# Reading a nanobody interface on a DUF433 domain, one substitution at a time

The target is a bacterial DUF433 domain-containing protein, and the binder is a nanobody. Every structure and every verdict below is a model's prediction; nothing here has been measured in an experiment.

Target sequence: MSPKIQRHFIQKTPGVCGGNARIRDTRIPVWTLVSFRQQGASEEELLRNYPVLTPEDLKIAWSYYEEHAQEIDRVIADDT

Starting design: QVQLVESGGGLVQAGGSLRLSCAVSGRTSLLFAAGWFRQAPGKEREFVAGIILIKGSTYVADSAKGRFTISRDNAKNSVYLQMDSLKPEDTALYYCAATYNGDLYGDWSESDMQYWGQGTQVTVSS

Backbone model:
């Protein structure tokens, strides 16, 4: 078993999404997905509105939030 | 599947005020942002003001800072642009725009907007 390429990942890139954690090369921040979920959006609704995403992308986003809750909560609360 | 309808444009004297409204309909619950752009004759369309709908943060272009205020009314699914201290150079066709895109931390670009209204004319006479 040899996982040579990780197809679902989170990255931060200066100048993209404000440098916030995002899904792969997309312009979709983890904080946005978390915020919508907290406001009651279902995974089906998220996937319909962000068709570039897969269910695996959402799982990776939720796992990132579990491990980085303070970071993501701070971004959600930031008014800048 | 989002529709935007602007209203509130018209003719106003320099120094006056107008309030533009943008009625947003269709699937509105997951919109990330909405904003106002304007296009004067012979110029490219430019950003005026925007609001990140899911958190309430607002942004105003330097040319309008201190004079224009963007706001929203979630119960009416509407976004507003209050324009005060109007100048002849504010004369333009004003467009409401909205997007699901989450990358609006730098420049607010028209290419980031997915839905557009037809525009409402604002004419400021001297």
């Amino acid at each position: 078993m040899s996982p040579k390429i990780q197809r679902h990942f989170i990255q931060k890139t200066p100048g993209v999404c404000g440098g916030n954690a995002r899904i792969r090369d997309t312009r979709i921040p983890v904080w946005t997905l978390v915020s919508f979920r907290q406001q009651g959006a279902s995974e089906e609704e998220l996937l319909r509105n962000y068709p570039v995403l897969t269910p695996e992308d959402l799982k990776i986003a939720w796992s990132y939030y579990e491990e980085h809750a303070q970071e993501i909560d701070r971004v959600i609360a930031d008014d800048t | 599947q989002v529709q935007l309808v602007e209203s509130g444009g018209g003719l106003v004297q320099a120094g006056g005020s107008l309030r533009l409204s943008c009625a947003v309909s269709g699937r509105t619950s997951l919109l990330f942002a909405a904003g106002w752009f304007r296009q004067a004759p012979g110029k490219e369309r430019e950003f005026v003001a925007g609001i990140i709908l899911i958190k309430g943060s607002t942004y105003v272009a330097d040319s309008a800072k201190g004079r224009f205020t963007i706001s929203r009314d979630n119960a009416k699914n509407s976004v507003y642009l209050q324009m005060d201290s109007l100048k002849p150079e504010d004369t333009a066709l004003y467009y409401c725009a909205a997007t699901y895109n989450g990358d609006l931390y730098g420049d607010w670009s028209e290419s980031d907007m997915q839905y557009w209204g037809q525009g409402t004319q604002v004419t400021v006479s001297s």

## The starting design and how it sits

Numbering runs sequentially along each chain. The first incumbent is the starting design, which reaches the target with all three of its binding loops. In CDR1, binder L30 lies against target F36, E45 and N49, binder F32 covers target W31 and T32, and binder R27 forms a salt bridge with target E45. In CDR2, binder I54 rests on target W31, T32 and F36. Beside it, binder K55 packs against target W31 and I76 and hydrogen-bonds to the backbone of V75 and D78, while binder S57 and Y59 reach the backbone of the target's tail at D79 and T80. In CDR3, binder Y100 meets target N49 and Y50, binder D103 pairs with target R27 and the backbone of C17, and binder Y105 touches target C17, G18 and W31.

Each candidate below changes the incumbent, and replaces it only if predicted to be better.

## Charged anchors and the CDR1 contact

The first candidate carries D to T at position 103 and Y to E at position 105. Together they are predicted to be deleterious, and the incumbent stays. Binder D103 had a salt bridge with target R27 and a hydrogen bond to the backbone of C17; Y105 had contact with W31. The model finds no reliable placement for either new side chain. Threonine carries no charge to offer target R27, which may be part of the cost.

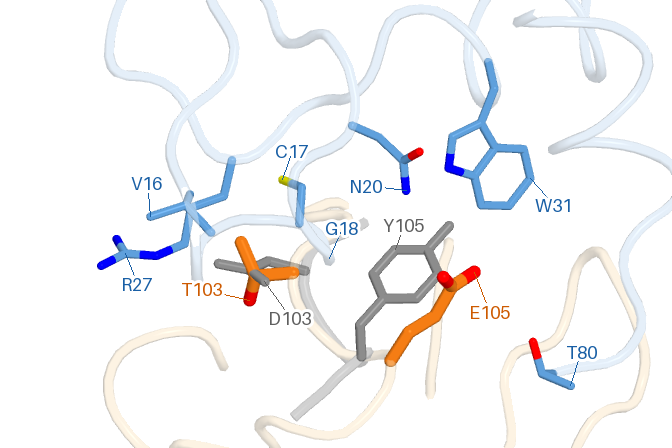
D103T and Y105E near target C17, G18, R27 and W31, with the old side chains gray, the new ones orange and the target's residues blue. Dashes in these pictures mark polar contacts in a single prediction; the description keeps to bonds found in a majority of the models.

Next come K to V at position 55 and D to T at position 103. This pair, too, is predicted to be deleterious, so the incumbent is unchanged. Binder K55 spans target W31 and I76 and hydrogen-bonds to the backbone of V75 and D78. Valine can still offer a nonpolar surface, but its side chain cannot hydrogen-bond, a plausible loss. The change at 103 clouds the picture.

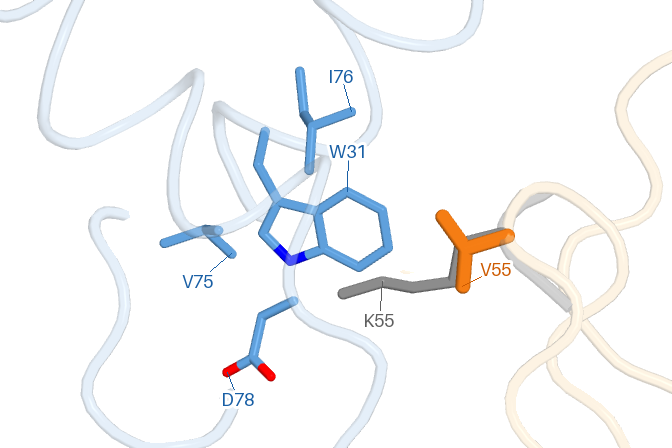
K55V laid onto the earlier design's pose, near target W31, V75, I76 and D78.

A third candidate combines L to D at position 30 with G to Q at position 102. The prediction is again deleterious, and the incumbent holds. Binder L30 packs against target F36, E45 and N49, whereas G102 only grazes the target's loop. Aspartate would put a negative charge near target E45, also negative, which probably suits this spot poorly. Neither new residue is placed with confidence.

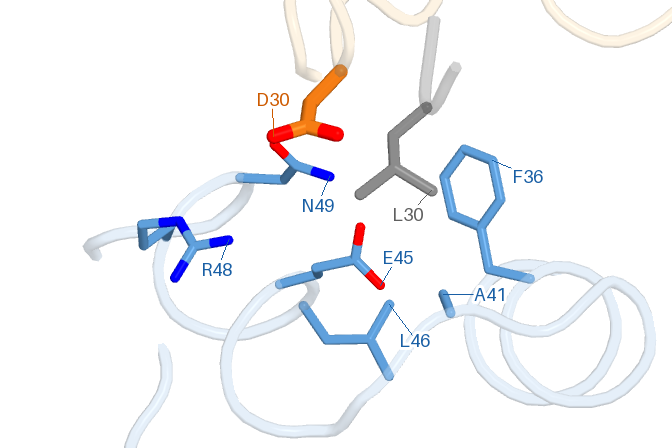
L30D near target F36, E45 and N49.

L to V at position 31 and F to L at position 32 are tried together. They are predicted to be deleterious, leaving the incumbent in place. Binder L31 has only a light touch on target F36, while F32 covers W31 and T32. Leucine is nonpolar but lacks an aromatic ring to set against target W31, a likely weakness, though the new pose is uncertain.

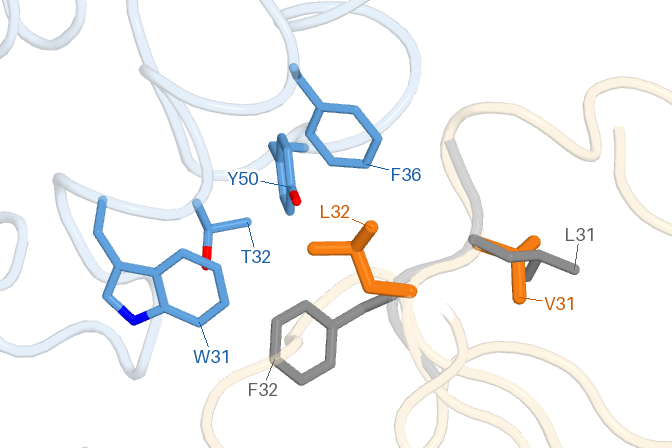
F32L and L31V near target W31, T32 and F36.

## The CDR2 tip and its neighbors

Now I to P at position 54 is paired with Y to T at position 100. The combination is predicted to be beneficial and becomes the new incumbent. Binder P54 keeps the contacts with target W31, T32 and F36, and its backbone gains hydrogen bonds to S35 and Q39. Binder T100 keeps Y50 but gives up N49 and its own backbone hydrogen bond to Y50. The gains at 54 may outweigh the losses at 100, but the two changes are not separated.

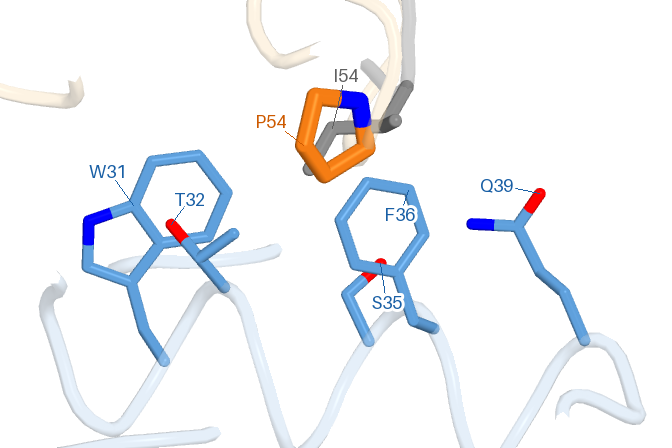
I54P near target W31, S35, F36 and Q39.

F to W at position 32 and G to D at position 102 follow. Their predicted effect is strongly deleterious, and the incumbent remains. Binder F32 packs on target W31, and the backbone of G102 hydrogen-bonds with the backbone of target R27. Tryptophan is aromatic too, but larger, and may not fit where phenylalanine does. An acid near target R27 might have looked attractive, yet the model settles on no pose for either residue.

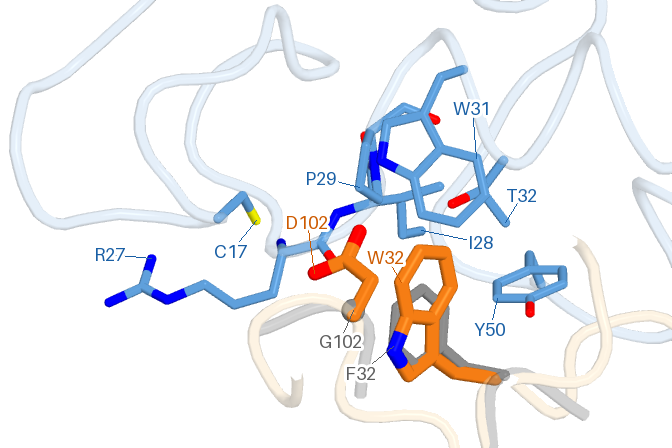
F32W and G102D laid onto the earlier design's pose, near target R27, W31, T32 and Y50.

The next candidate has F to Y at position 32 and Y to P at position 105. It is predicted to be neutral, so the incumbent is kept. Binder Y32 still packs on target W31, as expected from a similar aromatic ring. Binder P105 loses contact with target C17 and G18 and the hydrogen bonds to N20 and W31, at no clear predicted cost to the whole.

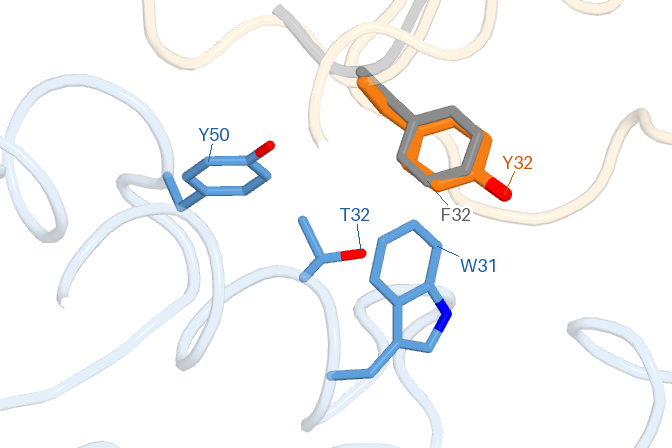
F32Y near target W31, T32 and Y50.

Three substitutions arrive at once: K to V at position 55, Y to T at position 59 and D to W at position 103. The prediction is strongly deleterious, and the incumbent stands. Binder K55 and Y59 both hydrogen-bond to the backbone of the target's tail, and D103 holds target R27. Tryptophan cannot replace that negative charge, a likely contributor, but no new side chain is confidently posed and the three effects cannot be divided.

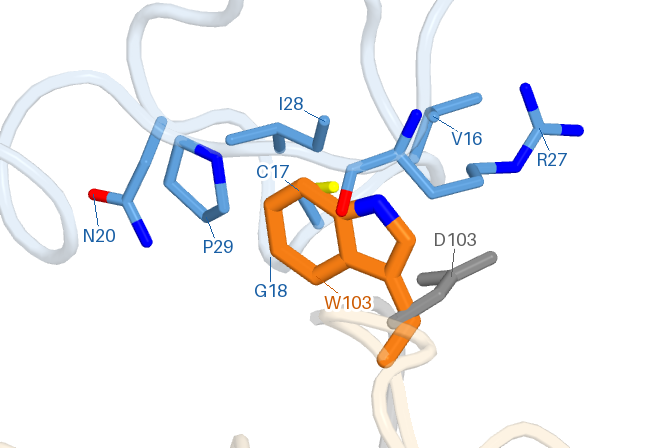
D103W laid onto the earlier design's pose, near target C17, G18, R27 and P29.

## The CDR3 loop over the target's surface

G to P at position 102 comes with D to E at position 112. The pair is predicted to be beneficial and is carried forward as the incumbent. Binder G102 had only a backbone-to-backbone hydrogen bond with target R27; P102 instead packs on I28, P29, T32 and Y50. Its nonpolar ring plausibly suits this patch. Position 112 makes no steady contact before or after, so the contacts point to 102 without proving it.

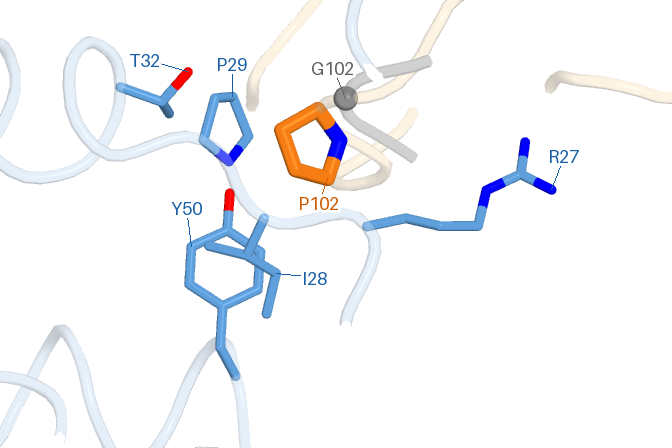
G102P near target I28, P29, T32 and Y50.

G to T at position 56, Y to L at position 59 and T to Q at position 100 form the next candidate. As a set they are predicted to be beneficial, and they become the incumbent. Binder Q100 packs on target N49 and hydrogen-bonds to it, a sensible match of two polar amide side chains, while its backbone keeps a hydrogen bond to Y50. Binder L59 gives up the tyrosine's hydrogen bond to the T80 backbone, and T56 only skims D79. No single change can claim the gain.

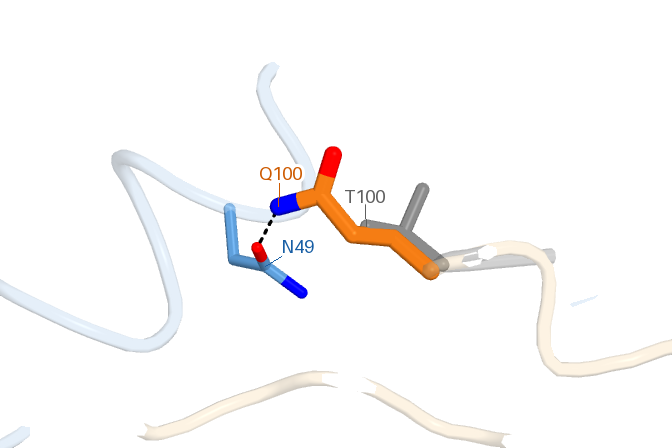
T100Q near target N49.

Consider S to D at position 57 with P to G at position 102. This candidate is predicted to be strongly deleterious, and the incumbent survives. Binder D57 does gain hydrogen bonds to target T80, but its negative charge sits close to that of D79. Binder G102 recovers the backbone hydrogen bond with target R27 but loses the packing on I28, P29, T32 and Y50. Charge repulsion and lost nonpolar contact could each contribute.

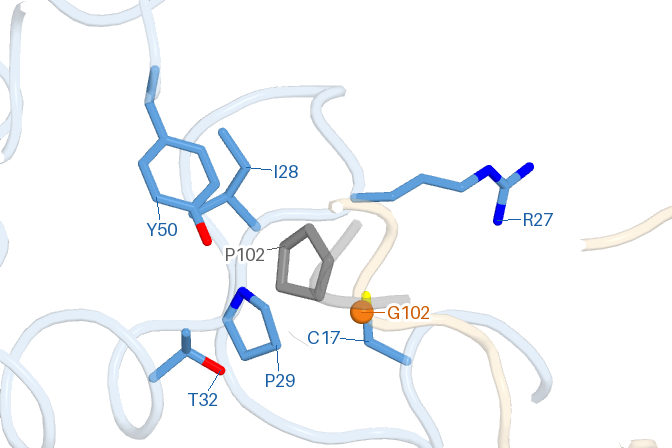
P102G near target R27, I28, P29, T32 and Y50.

S to E at position 29 is then joined by P to K at position 102. The predicted result is strongly deleterious, with no change of incumbent. Binder S29 lightly touches target E45, so glutamate would bring like charges together. Lysine would bring a charge to the largely nonpolar contact made by P102. Either could hurt; neither is placed reliably.

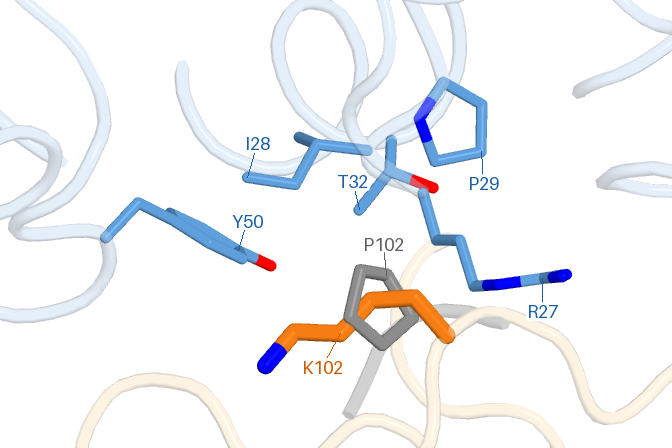
P102K near target R27, I28, P29, T32 and Y50.

## Loop edges around the helix

R to N at position 27 and P to S at position 54 make up another candidate. It is predicted to be strongly deleterious, and the incumbent is retained. Binder R27 no longer has a steady contact in the incumbent, and N27 finds none. Binder S54, by contrast, loses the packing on target W31 and F36 and the backbone hydrogen bonds to S35 and Q39. Serine's small, polar side chain is probably a poor substitute here.

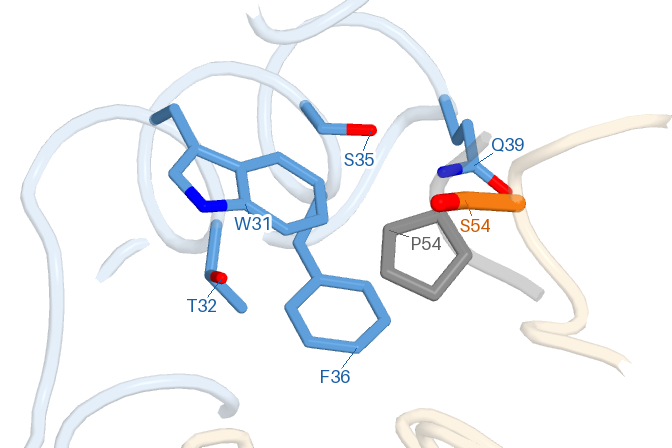
P54S near target W31, S35, F36 and Q39.

S to N at position 29 and Y to T at position 105 are predicted to be neutral together, and the incumbent is not replaced. Binder N29 shifts a faint touch from target E45 to N49. Binder Y105 packs only on target G18 in the incumbent, and T105 makes no steady contact, so there is little to lose.

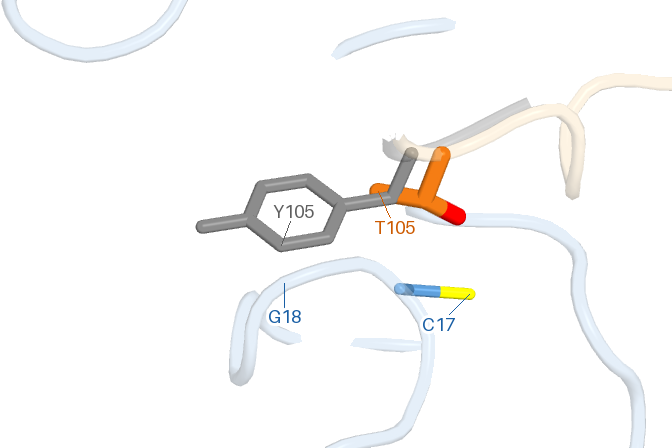
Y105T near target C17 and G18.

I to L at position 52 is combined with P to E at position 102. The outcome is predicted to be strongly deleterious, and the incumbent persists. Binder I52 merely brushes target W31, while P102 has the broader contact with I28, P29, T32 and Y50. Glutamate's charge probably suits that patch badly, though neither new side chain has a dependable pose.

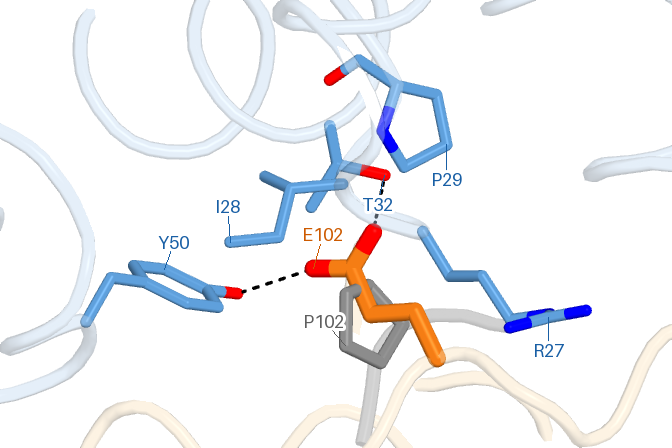
P102E near target R27, I28, P29, T32 and Y50.

R to Y at position 27 joins I to L at position 52. These are predicted to be deleterious, so the incumbent is untouched. Neither new residue makes steady contact with the target, and the originals made little or none. The contacts do not explain this result.

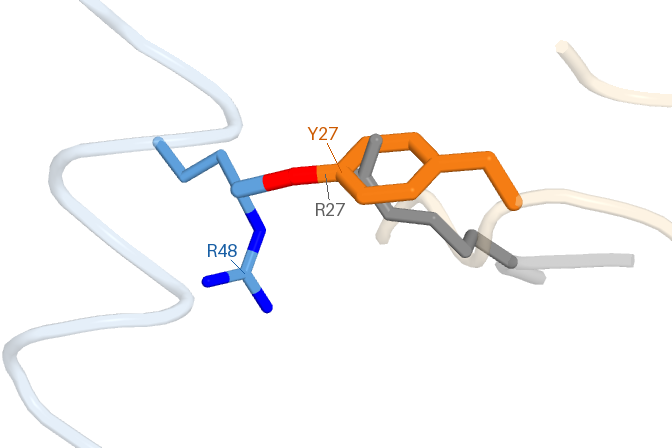
R27Y near target R48.

L to A at position 31 is tested with P to V at position 102. The pair is predicted to be strongly deleterious, and the incumbent remains. Binder A31 keeps a light touch on target F36. Binder V102 packs on target R27 and P29 but no longer on I28, T32 or Y50, and the backbone hydrogen bond from binder Q100 to Y50 disappears. Valine is nonpolar too, so the loss may reflect reduced contact rather than polarity.

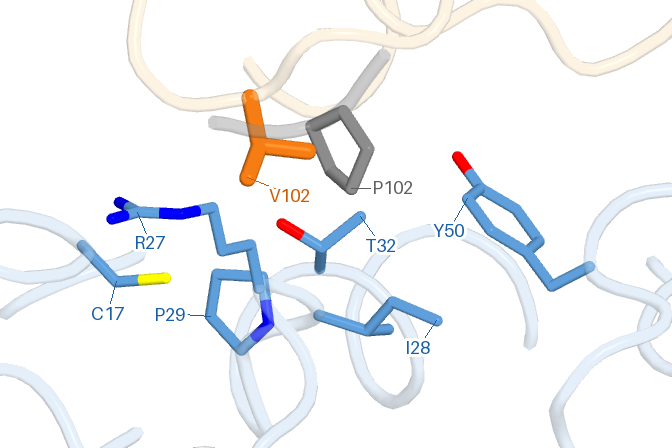
P102V near target R27, I28, P29, T32 and Y50.

## The final design and what this target wants

The overall best is the incumbent formed by the G56T, Y59L and T100Q candidate. It is predicted to be far better than the starting design, and its interface is modelled with confidence.

Final design: QVQLVESGGGLVQAGGSLRLSCAVSGRTSLLFAAGWFRQAPGKEREFVAGIILPKTSTLVADSAKGRFTISRDNAKNSVYLQMDSLKPEDTALYYCAATQNPDLYGDWSESEMQYWGQGTQVTVSS

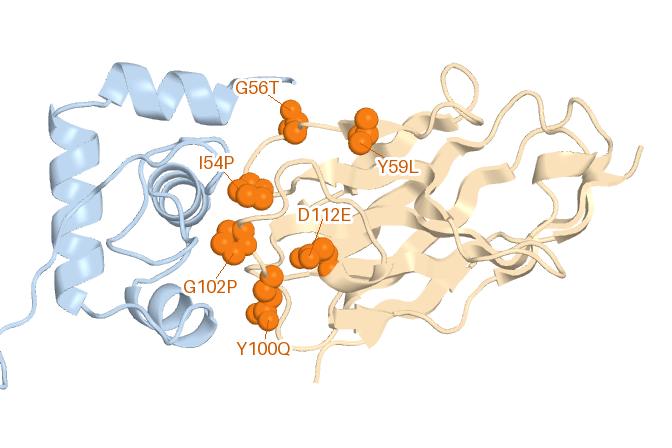
The whole final complex, with the target pale blue, the binder pale orange and the side chains that differ from the start shown as orange spheres.

The predictions favor a nonpolar CDR1 and CDR2 surface against the target's helical W31 and F36. At binder position 30, leucine fills this role, and aspartate appears in a deleterious pair. At 32, phenylalanine serves well and tyrosine seems tolerated, while leucine and tryptophan appear only in losing combinations. At 54, proline combines nonpolar contact with backbone hydrogen bonds to target S35 and Q39; serine loses most of this.

Position 102 gives the most repeated lesson. Proline covers target I28, P29, T32 and Y50, and every candidate that removes it is predicted to be strongly deleterious. Each also carries a second change, so the evidence is consistent rather than clean. Charged residues look unwise there, and valine shows that being nonpolar is not enough. At 100, glutamine's polar side chain matches target N49.

Keeping aspartate at 103, opposite target R27, and lysine at 55, near the backbone of V75, is also favored, though neither position is tested alone. Near target E45 and D79, added negative charge is best avoided. Position 105 appears more forgiving, since proline and threonine both occur in neutral pairs. Binder R27 calls for caution: its changes accompany losses that its own contacts do not explain.